The target was a DUF1795 domain-containing protein from Pseudomonadota. Its site comprised a face of β-strands bordered by a helix and loops, and the binder was a helical, 67-residue minibinder.

Target sequence: MRYHFQEGHIEAPDHVTDRTVHLLAPTPGTGEMTVAISKDLLEAGETPPEFLQRQLGDLSRQVAKFSRGEVQPATLGAPEQKIGGSKFTVSYKQQGRMVHHVQSLFLLPDGRTVLNLTFSLPVPFTEEHLRQVDGVLASFVLRQ

Starting binder: DRRRRRFLYRQLQIMAANKARFDAEDGSGDSVRRAREQLRAYLSEIDALAASGDEEGLRALRRELLQ

This is the structural model for those sequences.
Amino acid sequence: MRYHFQEGHIEAPDHVTDRTVHLLAPTPGTGEMTVAISKDLLEAGETPPEFLQRQLGDLSRQVAKFSRGEVQPATLGAPEQKIGGSKFTVSYKQQGRMVHHVQSLFLLPDGRTVLNLTFSLPVPFTEEHLRQVDGVLASFVLRQ
Amino acid sequence: DRRRRRFLYRQLQIMAANKARFDAEDGSGDSVRRAREQLRAYLSEIDALAASGDEEGLRALRRELLQ
Repeated sequence: MRYHFQEGHIEAPDHVTDRTVHLLAPTPGTGEMTVAISKDLLEAGETPPEFLQRQLGDLSRQVAKFSRGEVQPATLGAPEQKIGGSKFTVSYKQQGRMVHHVQSLFLLPDGRTVLNLTFSLPVPFTEEHLRQVDGVLASFVLRQ
Repeated sequence: DRRRRRFLYRQLQIMAANKARFDAEDGSGDSVRRAREQLRAYLSEIDALAASGDEEGLRALRRELLQ
């Protein structure tokens, strides 16, 4: 199968799973958020809410002091090509400290691919941070 | 199953980045450099465990990163 990535494409074996995560880890001390971008496929008959429940259930069982904010509507891309989805805050304890995420997920036009964008900070997200998250999401352009 | 390994793989990458941030919180050049090297080592280990299908190894690494 033709597998596309940043620099081009290759003919890859047909029965493989793309496990790529694009991890944008900031230089420590800059105050920038970590950004992780990944894809999942919905299972046959699975809805985006069911996918979300499956993902969160795994995390909540593994971490201490798990907390999740309300699921809110989110938008990916510019107004003329926007894709609707969901976002929510998550917090949990890691290495004796609280970490904070904004997690977002978007069902792409193929009706099966879920695009995940997760933003991470060692402090709670302020209104300014949330505007930055929305700006990153709005900058998305679907290729091809 | 494969679905669980995908969530685990993604969680591990984020948790490794969080640890690097904590390890370099003083902002010194030495701490930043060591945290970057450690992050690279964790990401390499995650990839190796995932490539071999070693879910128990991935789960053990998650426990280490959360501790």

All structures and binding outcomes were computed, and none was tested experimentally. Each trial edited the binder's best version so far, termed the parent.

In trial 1, the takeaway for Q67N was that predicted binding held steady. Either amide at the binder's C-terminus only grazed target Q95, so shortening the side chain probably mattered little. The edit was not kept.

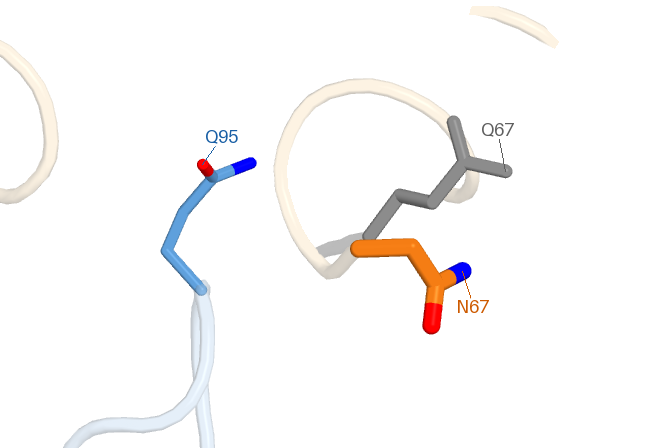
Q67N near target Q95, with the old side chain in gray, the new in orange and the target in blue. Dashes in these pictures mark polar contacts in a single prediction; a bond that most other predictions lack is treated as absent in the text.

The R3F variant of trial 2 was predicted to bind about as well as the parent. Binder helix 1 lost a salt bridge to target E43 but also a like-charge pairing with target R54, against which the phenylalanine still rested. These effects may have cancelled, and the parent was retained.

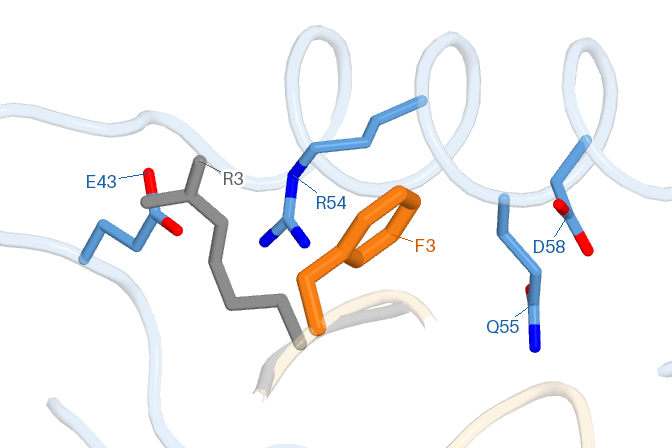
R3F with target E43, R54, Q55 and D58.

In short, R2Q in trial 3 likely gave better binding. The arginine had made no steady contact, and the glutamine only brushed target T17, which hardly explained the gain. Elsewhere, binder R59 gained a salt bridge to target D58, and binder R10 settled against target S38. This variant became the parent.

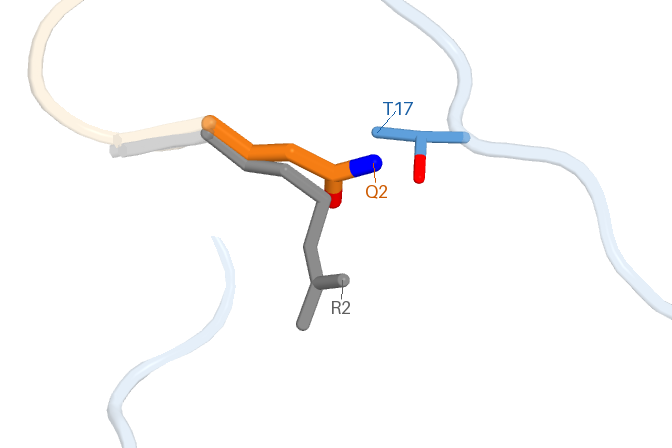
R2Q beside target T17.

In trial 4, F22N/V32Y made the design inferior to the parent in predicted binding. Binder F22 had lain against target Q94, Q95, R97 and V99, whereas asparagine reached only R97. Tyrosine preserved the valine's contact with target P28. Lost nonpolar surface at binder position 22 was a plausible cause, but the edits were not separated.

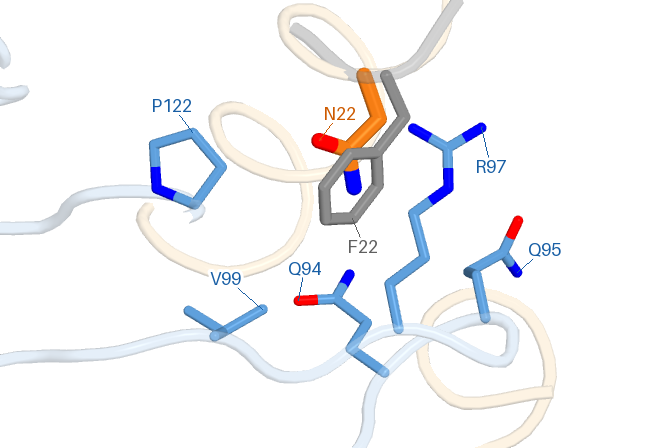
F22N among target Q94, Q95, R97 and V99.

I14L, in trial 5, was modelled as affinity-neutral. Both isomers sat against target strand residues A36 and T118, suggesting that this patch accepted either branching pattern in an aliphatic side chain. Isoleucine was retained.

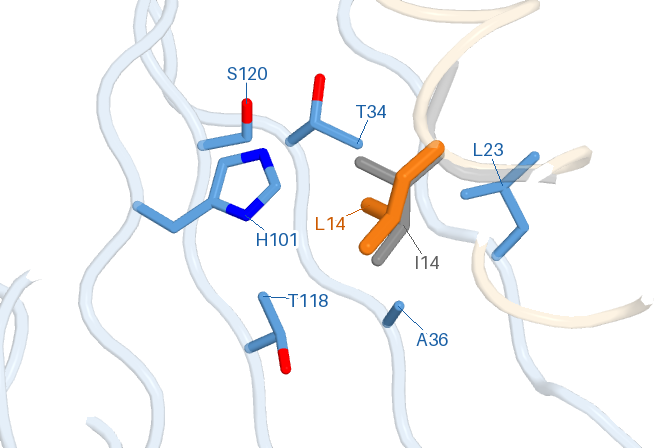
I14L with target A36, H101 and T118.

Relative to the parent, R10K/F22M in trial 6 weakened the predicted interaction. Lysine still touched target V21 but lost the arginine's hydrogen bond to target S38 and salt bridge to D40. Methionine exchanged target V99 for P122. The longer reach and multiple donors of arginine may have mattered, although neither edit was isolated.

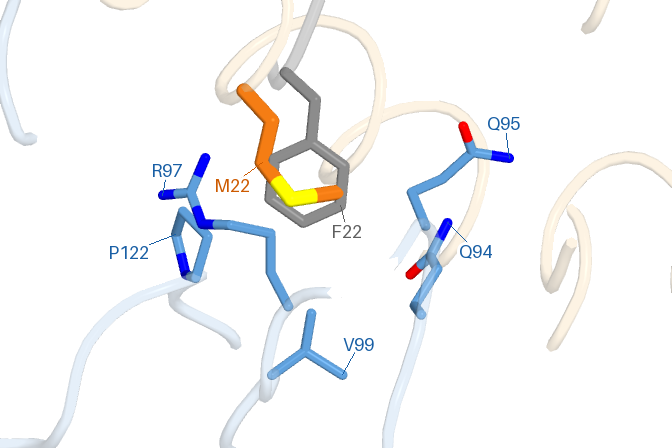
F22M among target Q94, R97, V99 and P122.

For R10Q/E25D/A51I in trial 7, the takeaway was that computed binding deteriorated. Glutamine kept the hydrogen bond to target S38 but could not form a salt bridge with D40. Aspartate preserved the bridge to target R97, and isoleucine lost a marginal contact with target R19. As in trial 6, losing the charge pair with D40 was a possible cause.

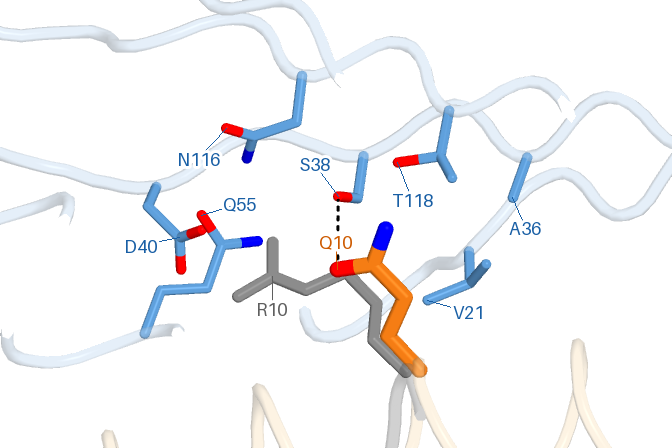
R10Q with target V21, S38 and D40.

The Y9A/R21E/R62K variant of trial 8, set against the parent, was predicted to be a far weaker binder. It could not be placed reliably on the target, so its contacts were unknown. In the parent, binder Y9 had touched target V21, binder R62 had paired with target D58, and binder R21 had hydrogen-bonded to target T34 and the backbone of E32 and S120. Glutamate could not donate such bonds, but any of the edits might have contributed.

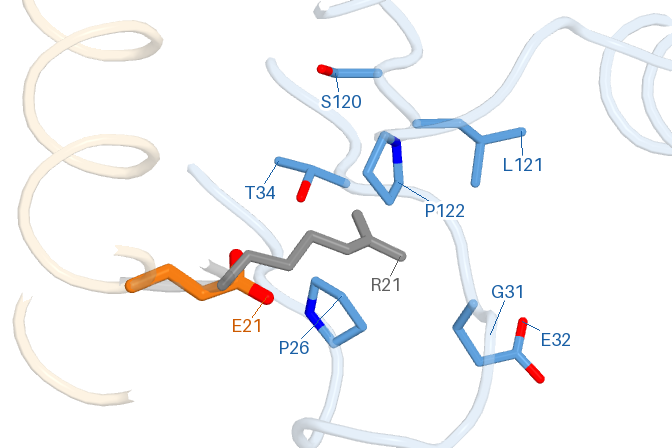
R21E with target E32, T34, S120 and P122.

In brief, R3D/L66E in trial 9 likely gave much worse binding. Aspartate traded salt bridges with target E43 and E46 for one with R54, while lying near the like charge of E43. Glutamate kept the backbone hydrogen bond to target Q95 but lost the leucine's packing against target V63, Y92 and Q94, a surface probably ill suited to a charge. Binder F7 also shifted along the target helix.

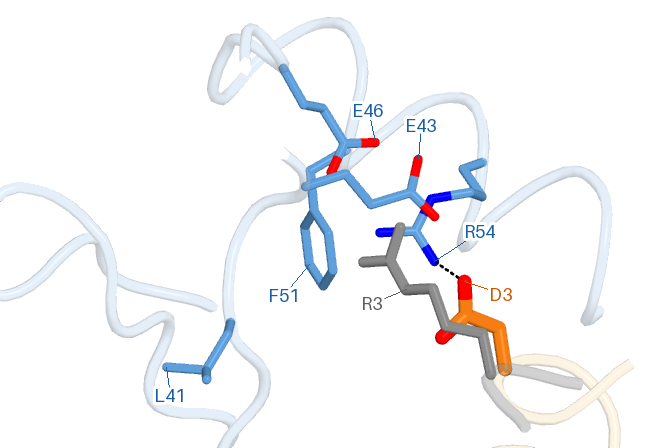
R3D with target E43, E46 and R54.

In trial 10, M15Q left the design inferior to the parent in expected binding. Glutamine maintained the packing and backbone hydrogen bond with target Q94 but no longer met target Y92. This single edit suggested that the aromatic ring favored methionine's nonpolar side chain over an amide of similar length.

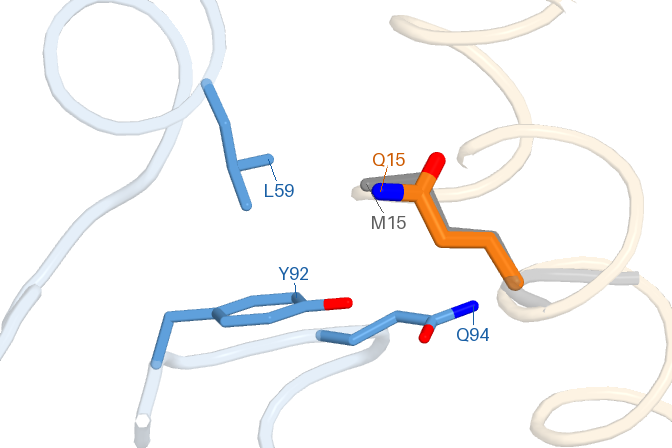
M15Q with target L59, Y92 and Q94.

F7N/L65N, in trial 11, was predicted to be affinity-reducing. Binder F7 had covered target F51, R54 and Q55, whereas asparagine reached only Q55, hydrogen-bonding to its backbone. Binder position 65 still bonded to target Q94 and Q95. The new polar contact may not have repaid the lost aromatic packing, though the leucine's removal could also have counted.

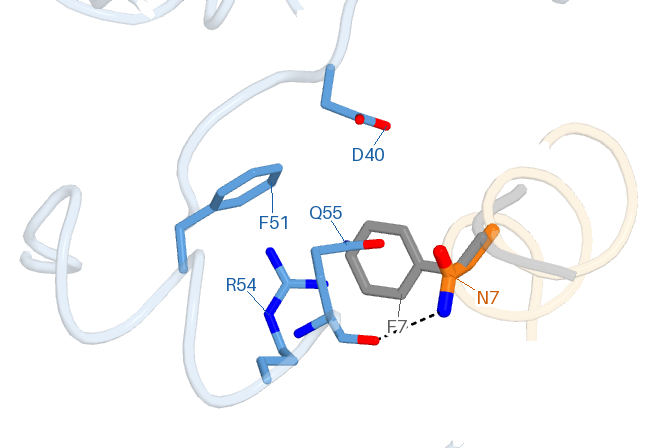
F7N with target F51, R54 and Q55.

Compared with the parent, N18S/F22Y in trial 12 made the modelled interaction far weaker. Binder N18 had hydrogen-bonded to target Q94 and S120 and leaned on V99, but the shorter serine made only glancing contacts. Tyrosine gained a hydrogen bond to target R97 while leaving Q94, Q95 and V99. Either loss could have contributed.

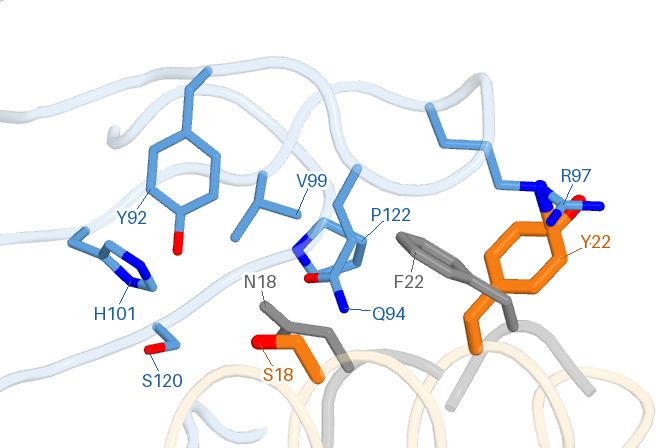
N18S/F22Y among target Q94, R97, V99 and S120.

The takeaway for R21Q/F22I in trial 13 was that predicted binding improved. Glutamine gave up the arginine's hydrogen bonds to target E32, T34 and S120 and bonded to the backbone of target P26. Isoleucine kept target Q95 and R97, left Q94 and V99, and reached P122. Binder Q13, A17 and A35 also gained packing, so the smaller pair may have let the helices seat more closely. Both edits were carried forward.

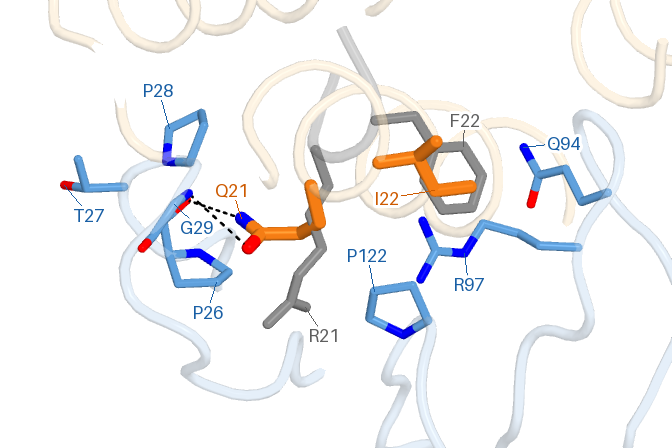
R21Q/F22I with target P26, P28, R97 and P122.

The V32W variant of trial 14 was a weaker predicted binder than the new parent. Valine had only skimmed target P28, while tryptophan pressed on P28 and G29. Binder Q21 lost its hydrogen bond to target P26, suggesting that the added bulk disturbed the fit of this loop.

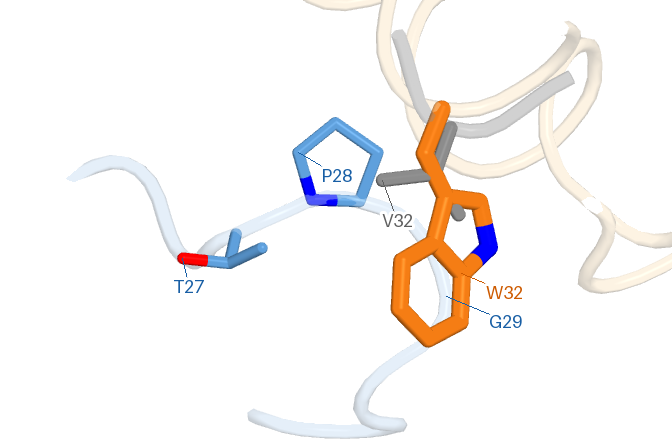
V32W beside target T27, P28 and G29.

Put briefly, R6D in trial 15 likely left binding unchanged. Arginine had touched target T17 and R19 and formed a salt bridge with D40, whereas aspartate paired with R19. With both charges available nearby on the target, one bridge apparently substituted for the other. The parent stayed as it was.

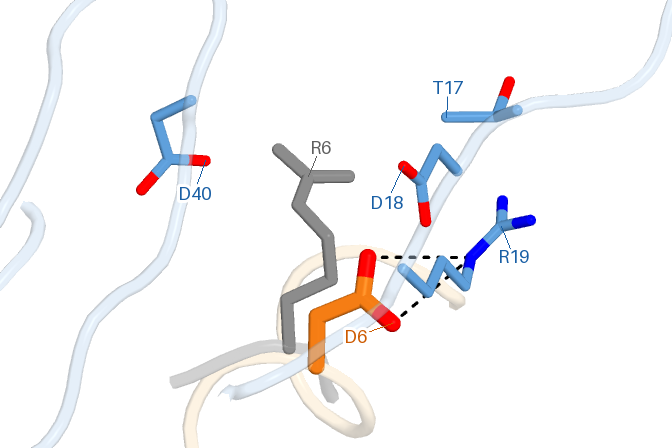
R6D with target T17, R19 and D40.

In trial 16, R6D/Y9R/Q11E made the design superior to the parent in predicted binding. Aspartate again paired with target R19, and arginine exchanged the tyrosine's contact with target V21 for a hydrogen bond to the R19 backbone. Glutamate stayed against target L59. Since R6D alone had been neutral, the gain presumably required at least one other edit. The contacts did not fully explain it, because binder R9 and E11 lay near like charges on target R19 and D58, respectively. All three edits entered the parent.

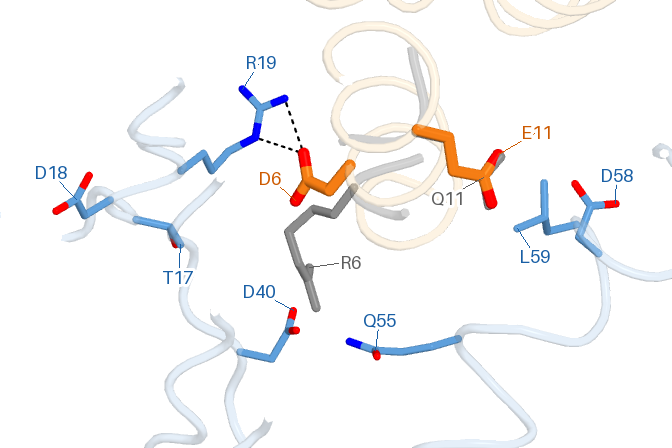
R6D/Q11E with target R19, D40, D58 and L59.

M15D/N18H/R36Y, in trial 17, was computed to be strongly affinity-reducing. No dependable binding arrangement emerged. The edits replaced the methionine against target Y92 and Q94, the asparagine bonded to target S120, and the arginine resting on target P28. A buried carboxylate or a crowded histidine might have been responsible, but this remained conjecture.

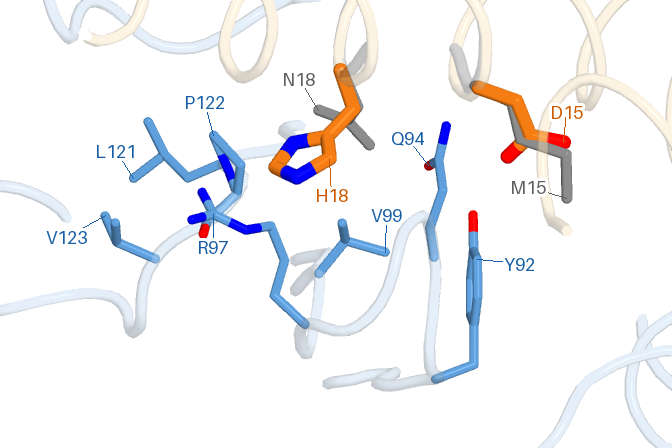
M15D/N18H laid onto the parent's pose, with target Y92, Q94 and V99.

Relative to the parent, L8F/I22Y/R59L in trial 18 made the predicted interaction much weaker. Binder position 59 lost its salt bridge to target D58, and position 8 its faint contact with that residue. Tyrosine kept the isoleucine's partners and added target V99 and a hydrogen bond to the target M98 backbone, but binder Q21 lost target P26 and P122. The ring may have displaced its neighbor, although the missing bridge offered another explanation.

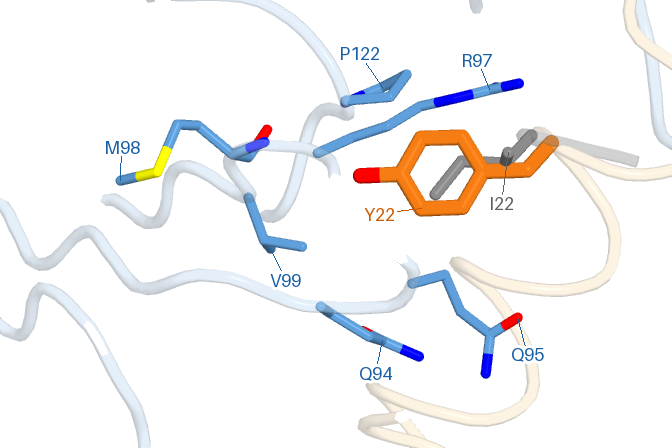
I22Y among target Q95, R97, M98, V99 and P122.

The best design came from trial 16, carried R2Q/R6D/Y9R/Q11E/R21Q/F22I, and was predicted to bind far better than the starting binder, with a confidently modelled interface.

Final binder: DQRRRDFLRRELQIMAANKAQIDAEDGSGDSVRRAREQLRAYLSEIDALAASGDEEGLRALRRELLQ

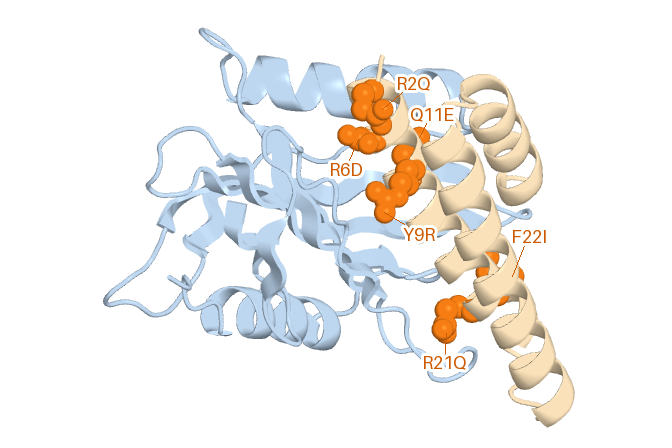
The final complex, with the target in pale blue, the binder in pale orange and side chains differing from the start as orange spheres.

Overall, the predictions favored a binder whose first helix carried most of the interface. Its nonpolar contacts came from an aromatic F7 against the target helix, isoleucine or leucine at position 14 over target A36 and T118, and M15 against target Y92, joined there by L66 from helix 3. Its polar contacts paired binder R10 with target D40, binder N18 with target S120, and binder R59 and R62 with target D58. The models also preferred binder Q2, the Q21/I22 pair against the target loops, and the D6/R9/E11 combination, while tolerating some change at positions 3 and 67. They disfavored a polar side chain at binder position 15 and a bulky aromatic at 32. On the weaker evidence of combined edits, they also disfavored replacing binder F7, R10 or N18, placing tyrosine at 22, and introducing glutamate at 21 or 66.